# An antibody Fv against a DRTGG domain

The binder covers a patch of a Eubacteriales DRTGG domain where a helix near the N-terminus runs into a loop and a strand, beside residues from the C-terminal part of the chain. This surface mixes charged side chains, exposed backbone and hydrophobic spots.

Target sequence: MTVGQLIRKGLFGVLNSGNEDSVISNVFSCDLLSLAMTKDLNGCAWFTVIGNVNTIAVAAHTGASCVVLCEKVKPDADALLKAQEHNIALFVSDKPVFDSAAELYAITDV

Starting heavy-chain and light-chain variable domains: VH: QITLKESGPTLVKPTQTLTLTCTVSGFSVADSNLNWIRQPPGKALEWLGVIQRYGFKRYNAAFMSRLTITKDNSKNQVVLTMNNMDPVDTATYYCARSEWLGRDVDLLYWGQGTLVTVSS VL: DIQMTQSPSSLSASVGDRVTITCKASQDIDKELAWYQQKPGKAPKLLIYDASSLQTGVPDRFSGSGYGTDFTFTISSLQPEDIATYFCQQEDSAPMTFGQGTKLEIK

All structures and outcomes here come from a predictive model rather than measurement, so real binding may differ. Numbering is sequential along each chain and follows no antibody scheme.

At the start, heavy-chain CDR-H2 lies against target I7 and the nearby strand, CDR-H3 rests on target K9, L11 and I107, and the light chain meets target R8 and K9. Each mutant is made from, and compared with, the baseline, meaning the best design so far.

## CDR-L3 and the heavy-chain loops around the target helix

When you put light-chain M96L into the binder, predicted affinity holds about level. In CDR-L3, methionine has no lasting target contact, whereas leucine rests against target R8. Heavy-chain D104 gains a salt bridge to that arginine, and heavy-chain Y54 leaves target L15. The changes bring no clear net benefit, and the baseline stays.

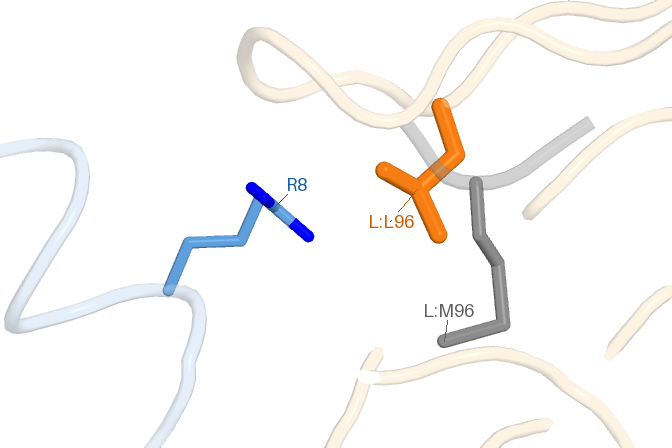
Light-chain M96L beside target R8, with the old side chain gray, the new one orange and target residues blue. Each close-up shows one of several predicted models, with close polar atoms joined by dashes; the text goes by what most predictions agree on, which may be fewer bonds.

Per the model, light-chain A94L probably lowers affinity for the target. This CDR-L3 alanine sits against target R8, and with leucine the binder has no reliable placement. The larger side chain may be hard to accommodate in this baseline, though there are no dependable contacts to confirm it. Alanine stays.

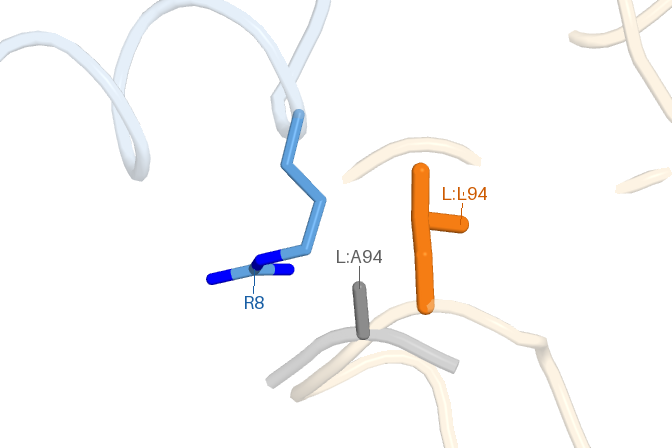
Light-chain A94L beside target R8.

Under heavy-chain R53K and D104N together, the interface is expected to become neither stronger nor weaker. In CDR-H2, lysine gives up arginine's salt bridge to target D94, while in CDR-H3, asparagine only grazes target K9, as aspartate does. Heavy-chain Y54 gains a hydrogen bond to target D94 and heavy-chain R103 a salt bridge to target D109, which may compensate. Neither mutation is kept.

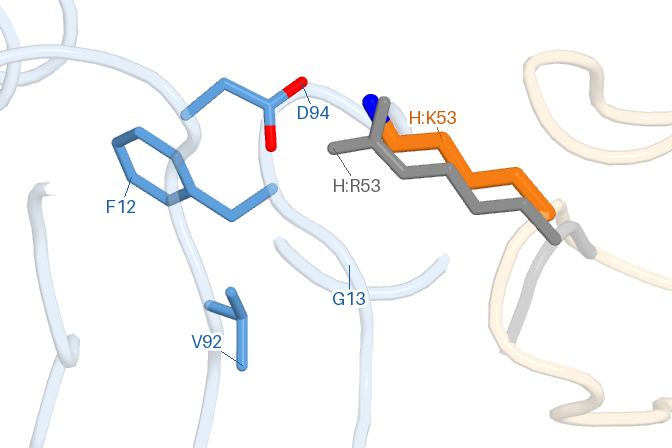
Heavy-chain R53K with target F12, G13, V92 and D94.

The mutant combining heavy-chain S98D and light-chain A94L is thought to be better able to bind the target. Leucine takes over alanine's contact with target R8, and neither serine nor aspartate at the CDR-H3 position steadily touches the target. The binder shifts, however: heavy-chain N33 and Q52 gain hydrogen bonds to the backbone of target K9 and R8, respectively, while heavy-chain R58 loses its salt bridge to target E20.

Since the leucine alone fares worse, the aspartate appears to make the difference in this pairing, perhaps by reshaping its loop. Both mutations enter the baseline.

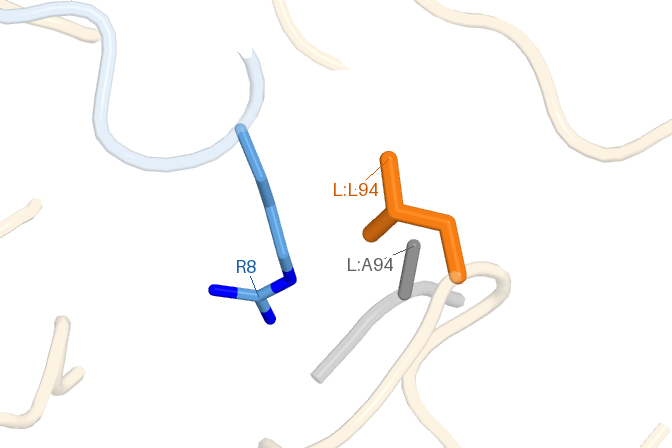
Light-chain A94L, from the double mutant, beside target R8.

## CDR-H2 and CDR-L3 at the end of the helix

For heavy-chain Q52N, the predicted outcome is a large loss of affinity. This CDR-H2 glutamine hydrogen-bonds to the backbone of target I7 and R8 and lies against target G10. With asparagine, the model finds no convincing arrangement. The same amide on a side chain one methylene shorter plausibly falls short of that backbone. Glutamine stays.

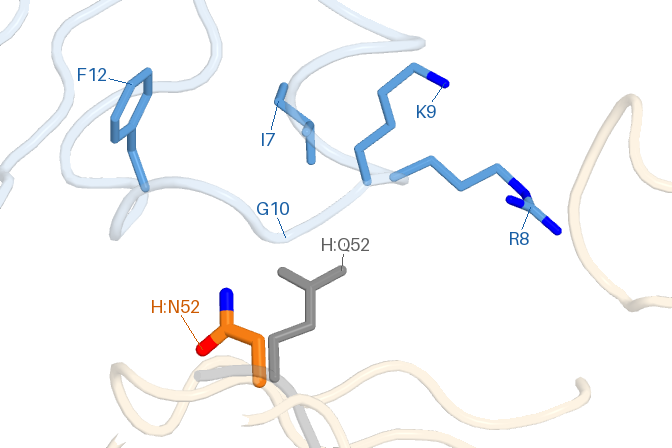
Heavy-chain Q52N, overlaid on the baseline pose, with target I7, R8, K9, G10 and F12.

Introducing light-chain M96S is predicted to lower binding. Neither side chain holds a steady target contact. Elsewhere, heavy-chain R53 loses a salt bridge to target E103 but escapes the like charge of target K95, and heavy-chain R58 regains target E20. These mixed changes do not clearly explain the decline, and the mutation is dropped.

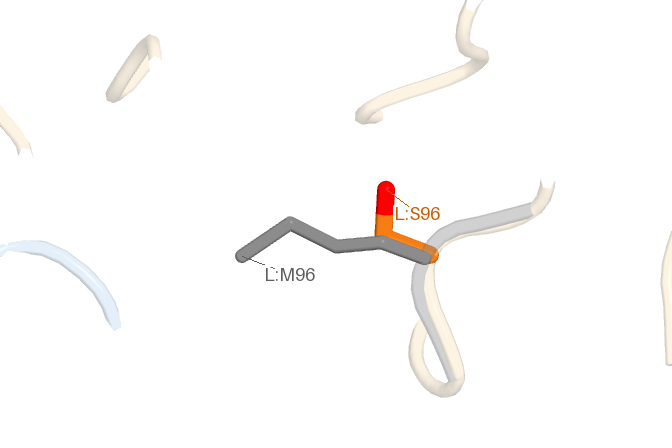
Light-chain M96S, with the baseline overlaid on the mutant's pose and no target residue near enough to draw.

When you put light-chain M96L into the present baseline, computed affinity rises sharply. Leucine again reaches target R8 where methionine does not. Heavy-chain R58 gains a hydrogen bond to target S17 and a salt bridge to target E20, and heavy-chain Y54 bonds to target D94, although heavy-chain Q52 lets go of target R8 and G10.

The same mutation is neutral in the starting design, so its value seems to depend on heavy-chain D98, light-chain L94 or both. It joins the baseline.

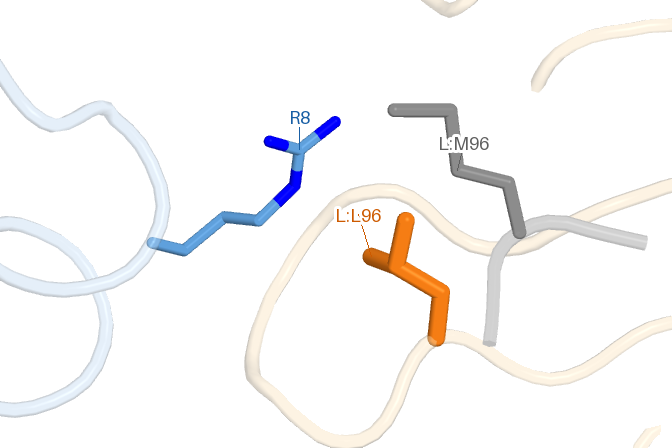
Light-chain M96L next to target R8.

Per the model, heavy-chain Q52M with heavy-chain R103Y probably lowers affinity. Methionine leans on target V14 but lacks glutamine's hydrogen bond to the backbone of target I7. In CDR-H3, tyrosine lies against target I107 just as arginine does. Losing the amide is a plausible cost, but the paired mutations cannot be judged separately. Neither is kept.

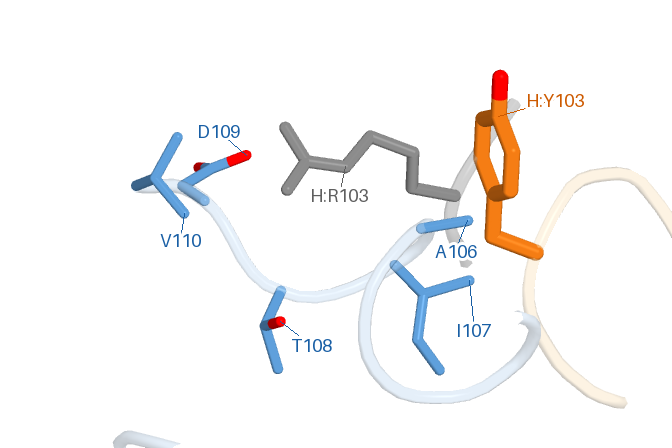
Heavy-chain R103Y with target A106, I107, T108, D109 and V110.

## Side chains around target I7 and R8

Under light-chain E91W, the interface is expected to weaken. This CDR-L3 position keeps its backbone hydrogen bond to target R8, and the indole adds packing on that arginine. However, the baseline by now has a salt bridge from heavy-chain D98 to target R8, and the mutant loses it. The bulky ring may displace a more useful partner, and the baseline is unchanged.

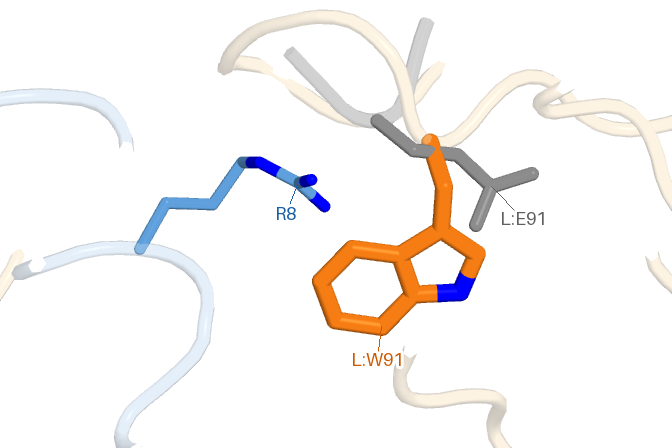
Light-chain E91W beside target R8.

The light-chain S93P mutant is thought to be less able to bind the target. This CDR-L3 serine only brushes target R8, and proline makes no stable contact. Light-chain D92 replaces heavy-chain D98 as a salt-bridge partner of target R8, while heavy-chain D104 loses its bridge to target K9. Proline restricts the backbone and may unsettle the neighboring loops. Serine stays.

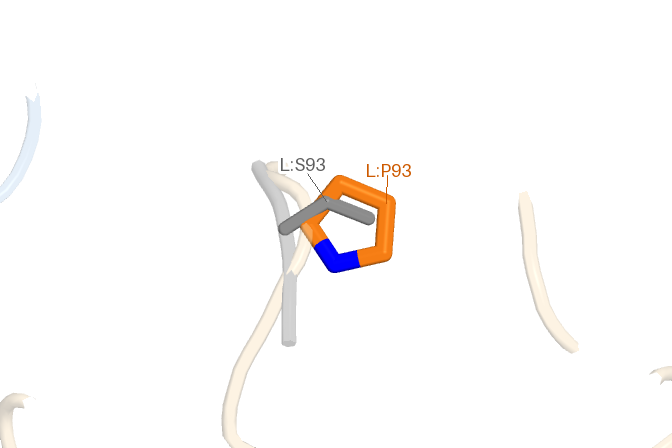
Light-chain S93P, with the baseline overlaid on the mutant's pose and no target residue within drawing range.

For heavy-chain Q52T, the prediction is a steep loss of affinity. Glutamine bonds to the backbone of target I7, whereas the threonine mutant cannot be placed with any certainty. Like asparagine, threonine is polar but shorter, which suggests that this site needs reach as well as a hydrogen-bonding group. The mutation is dropped.

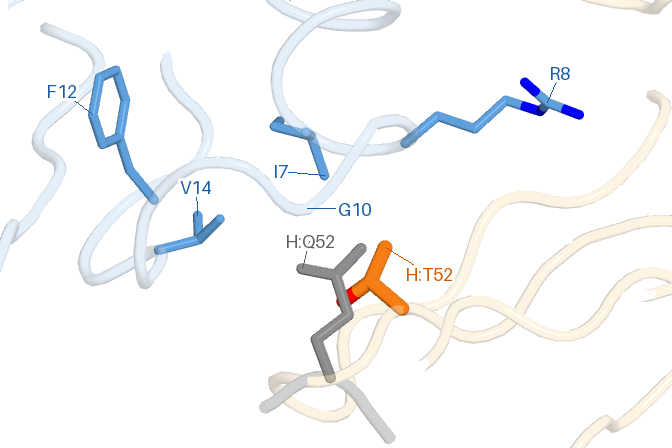
Heavy-chain Q52T with target I7, R8, G10, F12 and V14.

Introducing light-chain E91T is predicted to raise binding. Threonine keeps the backbone hydrogen bond to target R8 and also bonds to it through its hydroxyl, while light-chain E32 regains a salt bridge to target K9. Glutamate might look the natural partner for arginine, yet it forms no salt bridge here. A compact polar group seems to fit better than either glutamate or tryptophan, and threonine enters the baseline.

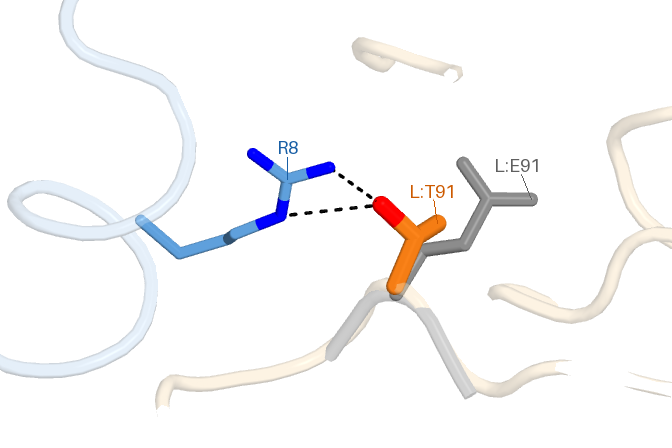
Light-chain E91T beside target R8.

## The target's strands, loops and K9

When you put heavy-chain Y54L and light-chain T91Y into the binder, modelled affinity falls sharply. In the baseline, the CDR-H2 tyrosine covers target F12 and G13 and hydrogen-bonds to target D94, while the threonine bonds to target R8. The mutant has no trustworthy pose. Removing a ring and hydroxyl at the first site or adding bulk at the second could each be responsible. Neither mutation is kept.

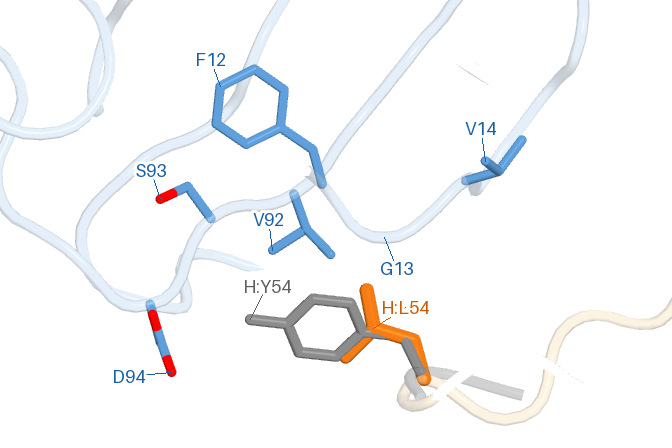
Heavy-chain Y54L, overlaid on the baseline pose, with target F12, G13, V14, V92, S93 and D94.

Per the model, heavy-chain R58Q probably lowers affinity a great deal. This CDR-H2 arginine hydrogen-bonds to target S17 and forms a salt bridge with target E20, whereas glutamine merely skims target I7 and R8. Heavy-chain D98 and light-chain E32 also lose their salt bridges. Arginine's length and charge likely steady the wider interface, and it stays.

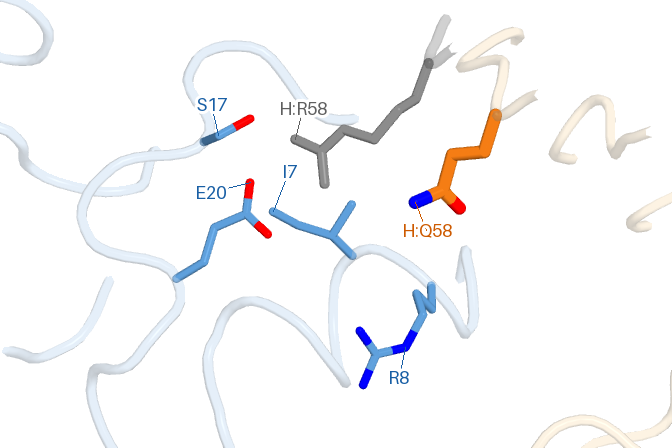
Heavy-chain R58Q with target I7, R8, S17 and E20.

Under heavy-chain V105Q, the interface is expected to become weaker. Glutamine preserves this CDR-H3 valine's backbone hydrogen bond to target R8 and its packing against target K9, and it adds a hydrogen bond to that lysine's backbone. The contacts do not explain the decline. Valine stays.

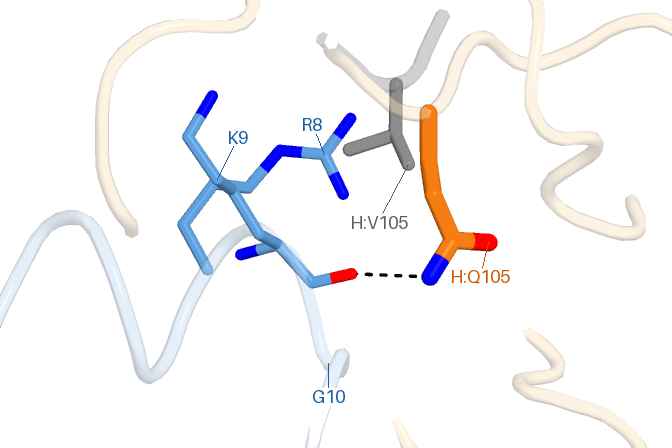
Heavy-chain V105Q with target R8, K9 and G10.

## The whole interface

The best design carries heavy-chain S98D and light-chain E91T, A94L and M96L. It is predicted to bind far better than the start, and its interface is modelled with confidence.

Its sequence: VH: QITLKESGPTLVKPTQTLTLTCTVSGFSVADSNLNWIRQPPGKALEWLGVIQRYGFKRYNAAFMSRLTITKDNSKNQVVLTMNNMDPVDTATYYCARDEWLGRDVDLLYWGQGTLVTVSS VL: DIQMTQSPSSLSASVGDRVTITCKASQDIDKELAWYQQKPGKAPKLLIYDASSLQTGVPDRFSGSGYGTDFTFTISSLQPEDIATYFCQQTDSLPLTFGQGTKLEIK

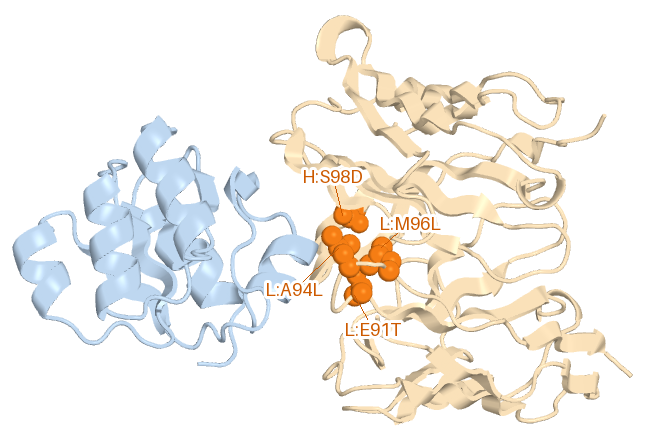
The whole final complex, with the target pale blue, the binder pale orange and side chains that differ from the start as orange spheres.

The predictions favor a binder that surrounds target R8 with complementary chemistry: leucines at light-chain 94 and 96 for packing, a small hydroxyl side chain at light-chain 91, and aspartate at heavy-chain 98 for a salt bridge. These choices appear to work together, since neither leucine helps alone. In the best design, target K9 also pairs with acidic light-chain E32 and heavy-chain D104, and lies against hydrophobic heavy-chain W100 and V105.

In CDR-H2, the predictions favor glutamine at heavy-chain 52 to reach the backbone of target I7, and arginine at heavy-chain 58 to engage target S17 and E20. Tyrosine at heavy-chain 54 suits target F12, G13 and D94, although no mutant isolates its contribution. They disfavor shortening heavy-chain 52, neutralizing heavy-chain 58, and placing glutamine at heavy-chain 105, a large aromatic at light-chain 91, proline at light-chain 93 or serine at light-chain 96.